# Mutating a helical minibinder against nucleolar pre-ribosomal-associated protein 1

This site on isoform 2 of nucleolar pre-ribosomal-associated protein 1 poses a problem of mixed chemistry. Its helices expose leucines and isoleucines, with charged side chains and backbone groups around them. A binder has to cover the nonpolar surface without stranding polar groups away from water.

Target sequence: MGVPKRKASEGPSSAASPAGTVKRTRAEEFTGVRFKTLLKDAQGPGPALEAFVSAAKKLPQEDMCDVVEGYIKISMECAEIFQLLSGEKRPESEMLLIFQAFEAILLRTASDLTHFHVVGANIVKKLLYNHMKLLCESLYASGYRMARACLDLMTAMVTQGPEAARDVCSSLDLNKKALFALVTKRDSKGVHDVRLAYIQFALSFLIAGDDNTIGQVLEIKGGSALSLGDV

Starting binder, 79 residues: SAERLFRRLREFMRDARKEKREFAAEEEAEREELRRELRGSSAAEIRYREEQFDRAFFLSQRRFFRRLELRFIAKLERH

Computed backbone of the complex, before any changes:
Amino acid sequence: MGVPKRKASEGPSSAASPAGTVKRTRAEEFTGVRFKTLLKDAQGPGPALEAFVSAAKKLPQEDMCDVVEGYIKISMECAEIFQLLSGEKRPESEMLLIFQAFEAILLRTASDLTHFHVVGANIVKKLLYNHMKLLCESLYASGYRMARACLDLMTAMVTQGPEAARDVCSSLDLNKKALFALVTKRDSKGVHDVRLAYIQFALSFLIAGDDNTIGQVLEIKGGSALSLGDV
Amino acid sequence: SAERLFRRLREFMRDARKEKREFAAEEEAEREELRRELRGSSAAEIRYREEQFDRAFFLSQRRFFRRLELRFIAKLERH
Repeated sequence: MGVPKRKASEGPSSAASPAGTVKRTRAEEFTGVRFKTLLKDAQGPGPALEAFVSAAKKLPQEDMCDVVEGYIKISMECAEIFQLLSGEKRPESEMLLIFQAFEAILLRTASDLTHFHVVGANIVKKLLYNHMKLLCESLYASGYRMARACLDLMTAMVTQGPEAARDVCSSLDLNKKALFALVTKRDSKGVHDVRLAYIQFALSFLIAGDDNTIGQVLEIKGGSALSLGDV
Repeated sequence: SAERLFRRLREFMRDARKEKREFAAEEEAEREELRRELRGSSAAEIRYREEQFDRAFFLSQRRFFRRLELRFIAKLERH
């Protein structure tokens, strides 16, 4: 029973199977160059920031997919992200992503020495000199998710090195009671994550700070480290 | 309680600071040895070698105290 069935399969046999190249190709298509371009999207920076933060959390595989390195190579001042902090007040959701984007960059600049420590140092300086009021307002006057993000960002800033640690320490002490109140609230959801983030922030000074800075963080006035027990 | 937690954090940081001071003494001894090795070297070579030393020591110290931090946090999570 030999019927000729060749003709029916002629069109589609392999043309419709582009193979499994889509997954790696998609990851490689979101580059630092594309991020820089998309930040100016007329529909706002949120989708680009979200994609950048998501891509940065994945391990850089083969270094060909390192979106953070790709961006800072072509924008060492990170002007496109800093521009988002000037001008009009942004929704909390976008501010969260902006802080997470800076954290992602700072984690990369802290991880290897030779090319990007200057980028990290400049980010720390600009945040402290030009935006510390905004950072503190976000830390103290927003919800637990924002407070967590602010503490994580400041931890990444401190971890750059002893100079950054000193600068963060000297800039932070705006309201010890507000920070203490934030981390000592009883039995509320989210407070445990903020407490852990605060502990990691405090310990970052031990890890990256010089002895004088560690002493300042351990402030002995009133018998309380970090001045948490003075209230 | 939060107050007990932060008292334990303070005590840990105070004790670890003493260890870090010992680390700093070791760094100074190694830096003195590097300086002796570099006598007569060019200014560019000295700058290069000192920068590499500073960063390597910083990263080594950071790894050490990161492990201490992880142990401390693990103890807190058991309580």

All structures and outcomes here, binding included, were computed and never measured experimentally. Each mutant was made from the best design so far, called the template, and compared with it. Residues numbered above 100 are the target's, and the rest are the binder's.

At the start, the binder's first helix laid Leu5, Phe6, Leu9, Phe12, Met13 and Ala16 against the target. Arg17 and Arg21 formed salt bridges with target Asp211, and Lys20 hydrogen-bonded to nearby backbone. The second helix contributed Arg55, Phe58, Arg62, Phe65, Glu69, Phe72 and Ile73.

## Mutant 1: R10I/M13V/R62Q

R10I/M13V/R62Q ranked worse than the template. Met13 had rested against target Ala202, Leu203 and Leu218, whereas the shorter valine only grazed the surface. Gln62 still met Ile207 but lacked the arginine's hydrogen bond to the Ala110 backbone. Ile10 gained contact with Leu228, apparently too little to compensate.

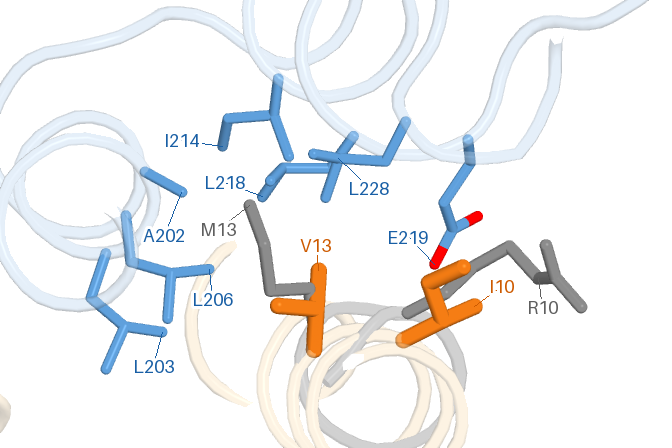
M13V and R10I near target Ala202, Leu203, Leu218 and Leu228, with old side chains in gray, new ones in orange and target residues in blue. The close-ups each come from a single predicted structure, whose polar contacts are dashed; the discussion ignores those that don't recur across predictions.

## Mutant 2: S1G/E51Q/R55D

S1G/E51Q/R55D scored below the template. Binder positions 1 and 51 had no lasting target contact before or after. Arg55 had hydrogen-bonded to the backbone of target Ala110, while aspartate, short and unable to donate such a bond, found no partner. That made R55D the likeliest cause.

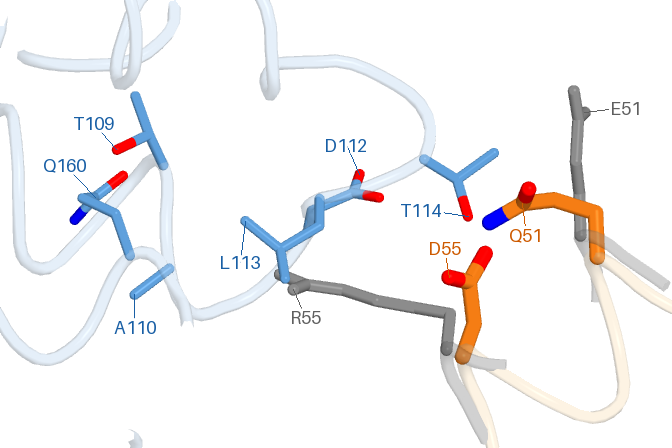
R55D and E51Q with target Ala110, Asp112, Leu113 and Thr114.

## Mutant 3: R10K/M13F/F58L

R10K/M13F/F58L was predicted to destabilize the complex. In the first helix, Lys10 only brushed the target, and Phe13 exchanged the methionine's Ala202 and Leu203 contacts for Leu206, Ile214, Val217 and Leu228. In the second, Leu58 lost the ring's contacts with Gly161, Pro162 and Ala208, while Arg62 and Glu69 left Ile207. Either change could have been responsible.

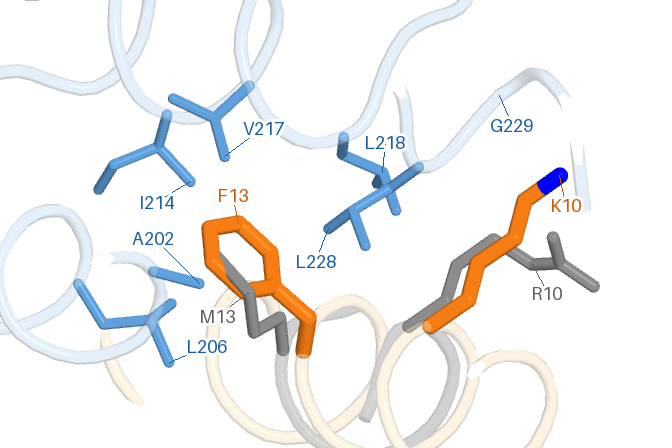
M13F and R10K beside target Leu206, Ile214, Val217, Leu218 and Leu228.

## Mutant 4: F6R/R55E/R62Y

F6R/R55E/R62Y ranked far worse, and the binder shifted on the target. Phe6 had nestled against target Val183, Tyr198 and Leu228; the charged arginine lay against Phe180 and Leu228 instead. Glu55 and Tyr62 both lacked the original hydrogen bonds to the Ala110 backbone. Disturbing both helices together may explain the size of the drop.

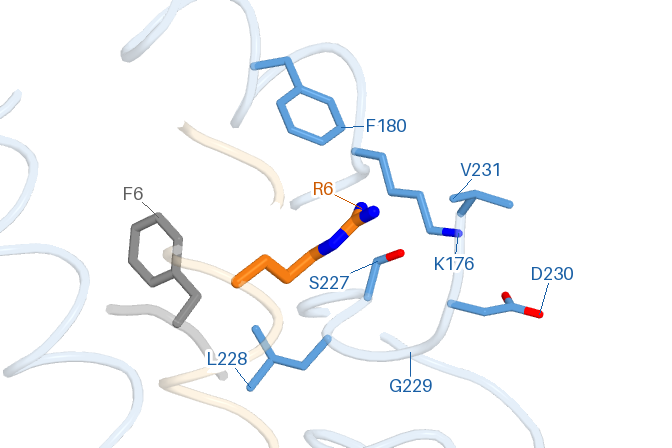
F6R with target Phe180 and Leu228.

## Mutant 5: A16V/R17Q/R62Q

A16V/R17Q/R62Q was predicted to be damaging. Val16 kept the alanine's contact with target Leu206, and Gln62 moved its backbone hydrogen bond from Ala110 to Thr159. Neutral Gln17 lay against Leu218, giving up the arginine's salt bridge and backbone hydrogen bond to Asp211. Arg21 lost its salt bridge too, suggesting that Arg17 helped hold this end of the helix in place.

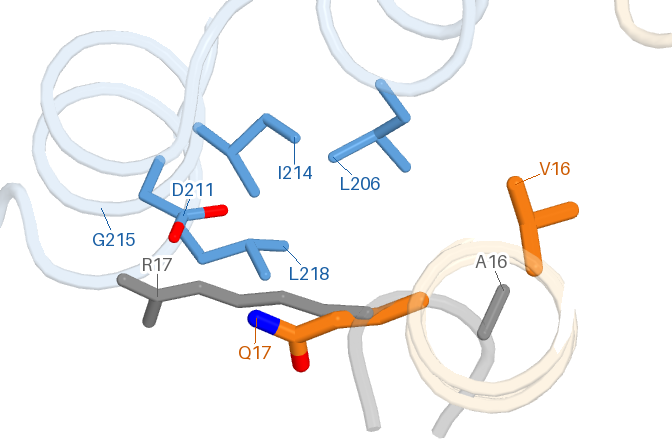
R17Q and A16V near target Leu206, Asp211, Ile214 and Leu218.

## Mutant 6: R10Y/R17E/F58L

R10Y/R17E/F58L scored far below the template. Glu17 put a negative charge beside target Asp211, probably turning attraction into repulsion. The binder shifted and the Arg21 salt bridge broke. Tyr10 made firmer contact with Leu218 than arginine had, while Leu58 left the Pro162 patch for Ser111.

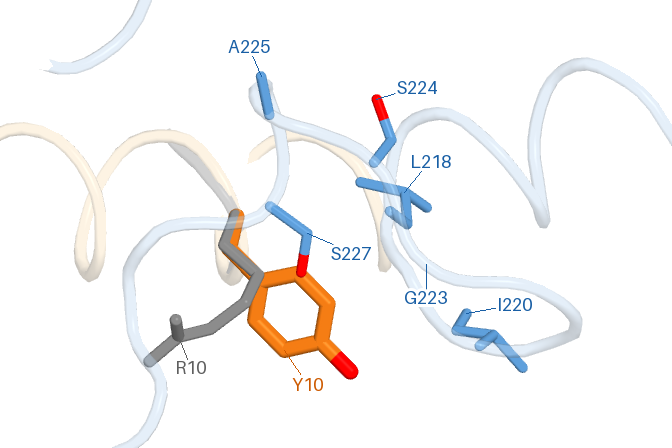
R10Y with target Leu218, Ile220 and Ala225.

## Mutant 7: L9M/R17T/K20V

L9M/R17T/K20V was predicted to be severely damaging. The binder could not be placed reliably, so its new contacts were unknown. In the template, Leu9 had met target Ile199 and Leu203, and Lys20 had hydrogen-bonded to the backbone of Leu206, Ile207 and Gly209. A valine side chain cannot make those bonds, and threonine at 17 cannot form a salt bridge with Asp211, so lost polar anchoring was a plausible cause.

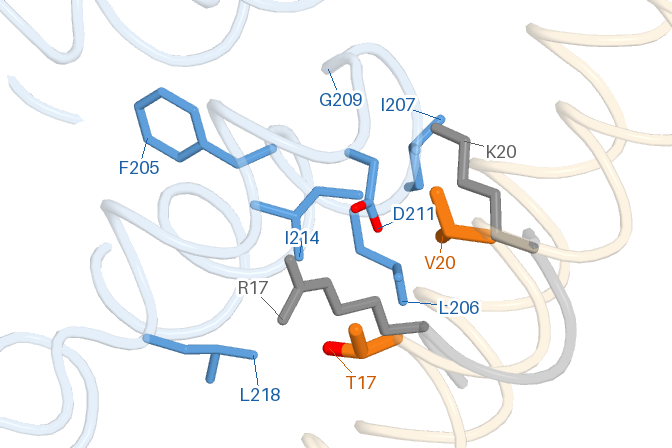
K20V and R17T laid onto the earlier design's pose, near target Leu206, Ile207, Gly209 and Asp211.

## Mutant 8: R17S/F65Y/L76W

With R17S/F65Y/L76W, the design ranked much worse. Tyr65 left target Leu206, stayed on Ile207, reached Leu203 and Ser204, and hydrogen-bonded to the Gln200 backbone. Trp76 leaned on Ile199, which leucine had only skimmed. Against these gains, Ser17 lost Asp211 and the binder moved. Every replacement of Arg17 had accompanied a decline, although none was tested alone.

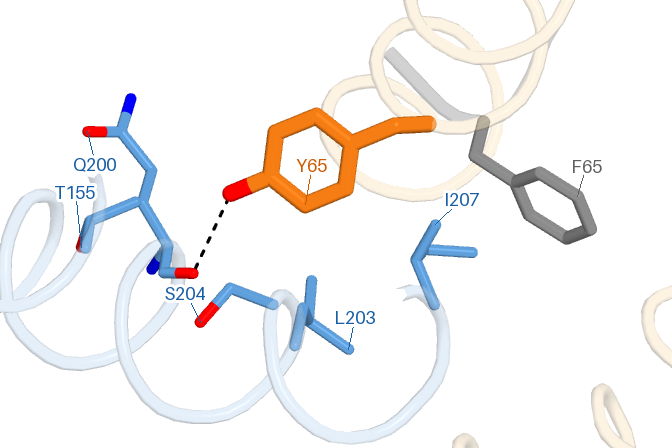
F65Y with target Gln200, Leu203, Ser204 and Ile207, the old binder laid onto the new pose.

## Mutant 9: L5K/F6L/F12L

L5K/F6L/F12L was predicted to destabilize the complex greatly. Leu5 had touched target Ile199, whereas lysine brought a positive charge close to Arg195. Leu6 left the phenylalanine's site for Phe180, and Leu12 no longer reached Leu203. The binder shifted, and Leu9 and Met13 also came off Leu203. Repulsion and thinner nonpolar packing may both have contributed.

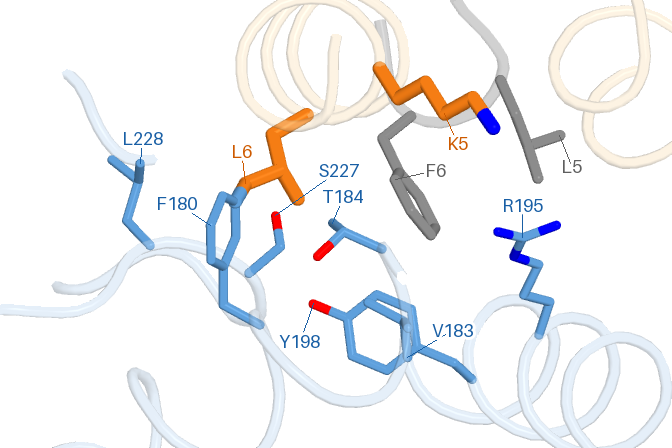
F6L and L5K near target Phe180, Val183, Arg195 and Tyr198.

## Mutant 10: A2N/L9P/R21I

A2N/L9P/R21I fell far below the template, with no dependable binding position. Proline lacks the backbone NH needed within a helix, so it probably distorted the stretch where Leu9 had met target Ile199 and Leu203. Ile21 also removed a charged partner for Asp211. Ala2 had made only glancing contact with Arg195.

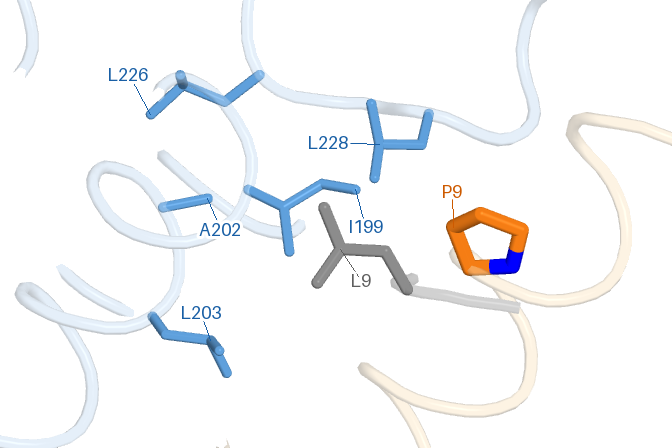
L9P with target Ile199, Ala202 and Leu203.

## Mutant 11: F58T/L68K/I73M

F58T/L68K/I73M ranked better and became the template. Ile73 had touched target Leu196 and Gln200; the longer, flexible methionine reached Ile199, Gln200 and Leu203, plausibly covering the nonpolar surface better. Position 68 stayed clear of the target, where lysine should suit the solvent. Thr58 gave up the phenylalanine's contacts and Arg62 lost its bond to Ala110, so neither interaction was indispensable. Arg55 now lay against Thr114.

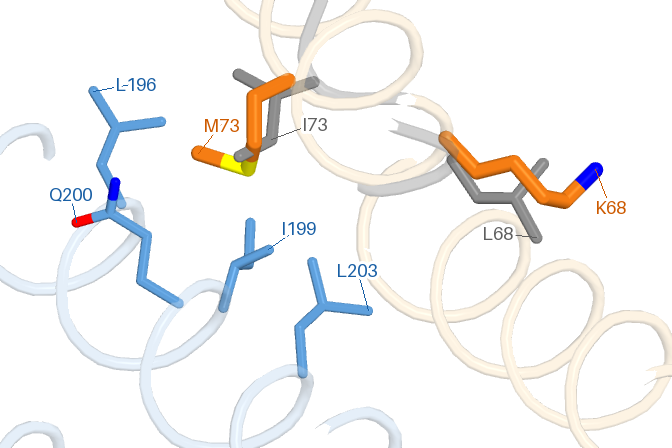
I73M and L68K with target Leu196, Ile199, Gln200 and Leu203.

## Mutant 12: R55N/E69N/L70K

R55N/E69N/L70K was predicted to stabilize the complex further, and it was carried forward. Glu69 had held a charged side chain against target Leu203 and Ile207. Neutral Asn69 stayed on Leu203 and hydrogen-bonded to its backbone, probably a better match for this surface. Asn55 met Leu113 in place of Thr114, so arginine was not required there. Position 70 made no steady contact as leucine or lysine.

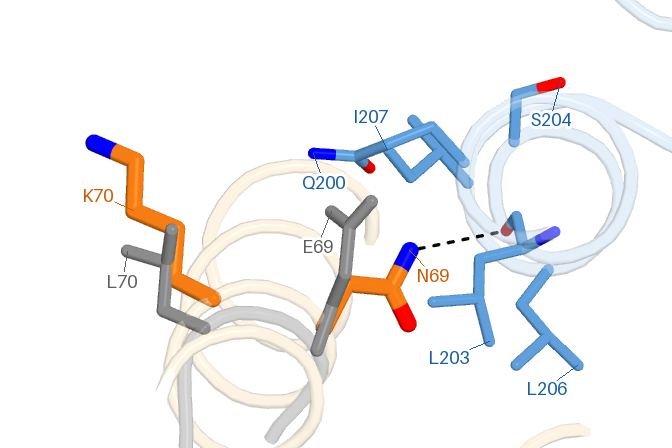
E69N and L70K with target Leu203, Ser204 and Ile207.

## Mutant 13: A2D/F6L/F72Y

A2D/F6L/F72Y scored about level with the template and was not kept. Asp2 turned a marginal position into a salt bridge with target Arg195 and a contact with Thr184. Leu6 merely grazed Tyr198, where phenylalanine had also met Val183, Thr184 and Ile199. Tyr72 preserved the Leu203 contact. Gain and loss may have cancelled, and F6L evidently did not always bring the decline seen in mutant 9.

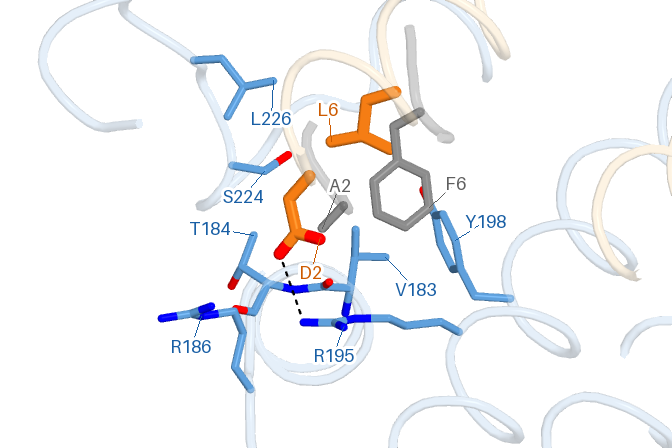
F6L and A2D near target Val183, Thr184, Arg195 and Tyr198.

## Mutant 14: A2K/A16G/E77R

A2K/A16G/E77R was predicted to be tolerated, with no clear gain, so the template stayed. Lys2 reached target Thr184 and hydrogen-bonded to its backbone. Gly16, lacking alanine's methyl group, nearly lost Leu206. Position 77 only skimmed Leu196 with either charge.

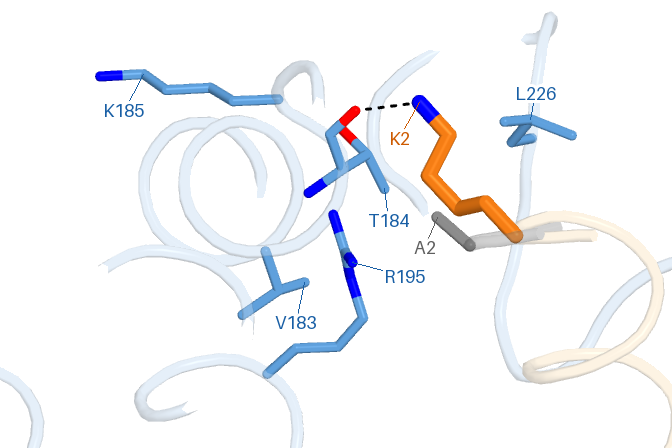
A2K with target Val183, Thr184 and Arg195.

## Mutant 15: L9A/F12H/M13L

L9A/F12H/M13L ranked about the same and was not adopted. Ala9 kept target Ile199 but lost Leu203, and His12 kept Leu203 but lost Leu206. Leu13 gave up Ala202 while covering Leu203, Leu206, Ile214 and Leu218, perhaps compensating for its neighbours. Position 9 could therefore accept a small, helix-friendly residue in this combination.

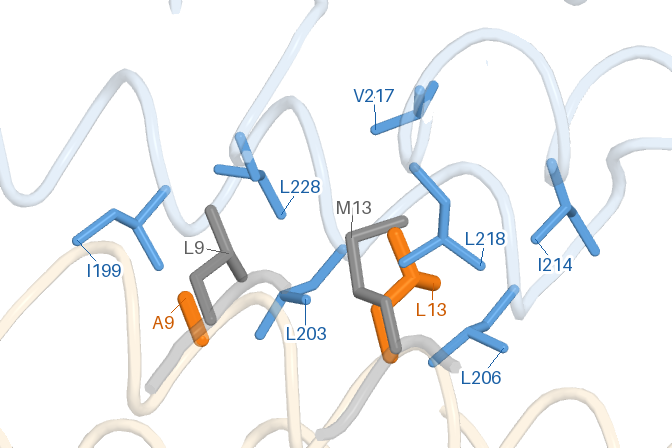
M13L and L9A with target Ile199, Leu203, Leu206, Ile214 and Leu218.

## The final design

Mutant 12 was the best design overall. It carried R55N/F58T/L68K/E69N/L70K/I73M, all in the second helix, and ranked far better than the start, with a confidently predicted interface. These mutations arrived in groups, so none could be credited alone.

Final sequence: SAERLFRRLREFMRDARKEKREFAAEEEAEREELRRELRGSSAAEIRYREEQFDNAFTLSQRRFFRRKNKRFMAKLERH

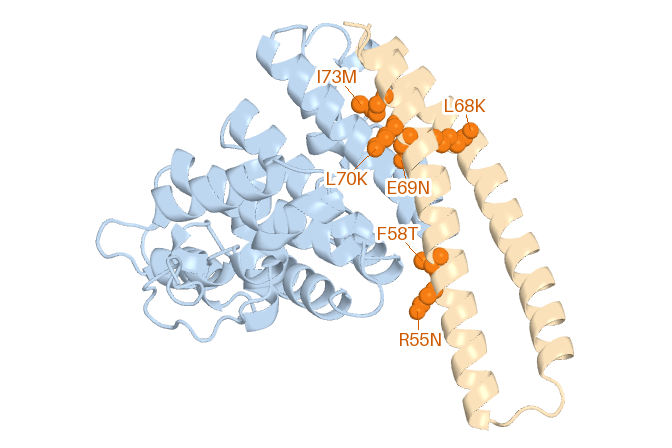
The whole final complex, with the target in pale blue, the binder in pale orange and side chains that differ from the start as orange spheres.

## What this target wants from a binder

The predictions favor largely nonpolar cover of target Ile199, Leu203, Leu206 and Ile207. In the final binder this came mainly from Leu9, Phe12, Met13, Ala16, Phe65, Phe72, Met73 and Leu76, with Phe6 extending to Val183 and Tyr198. Size was somewhat negotiable at 6, 9, 12 and 16 alongside other changes. Methionine or leucine suited position 13, while valine and phenylalanine appeared only in poorer designs.

At the edge, the predictions favor long, positive side chains: Arg17 and Arg21 for target Asp211, and Lys20 for the Leu206 backbone. On the second helix they favor a neutral hydrogen-bonding residue at 69 and retention of Arg62, which finally bonded to the Gln160 backbone and lay against Ile207. Small polar residues sufficed at 55 and 58 beside Leu113, and lysine was accommodated at 68 and 70, away from the target.

The changes to avoid, judging from grouped mutations, are replacing Arg17, especially with an acid, placing positive charge at 5 or 6, introducing an acid at 55, and putting proline within the first helix.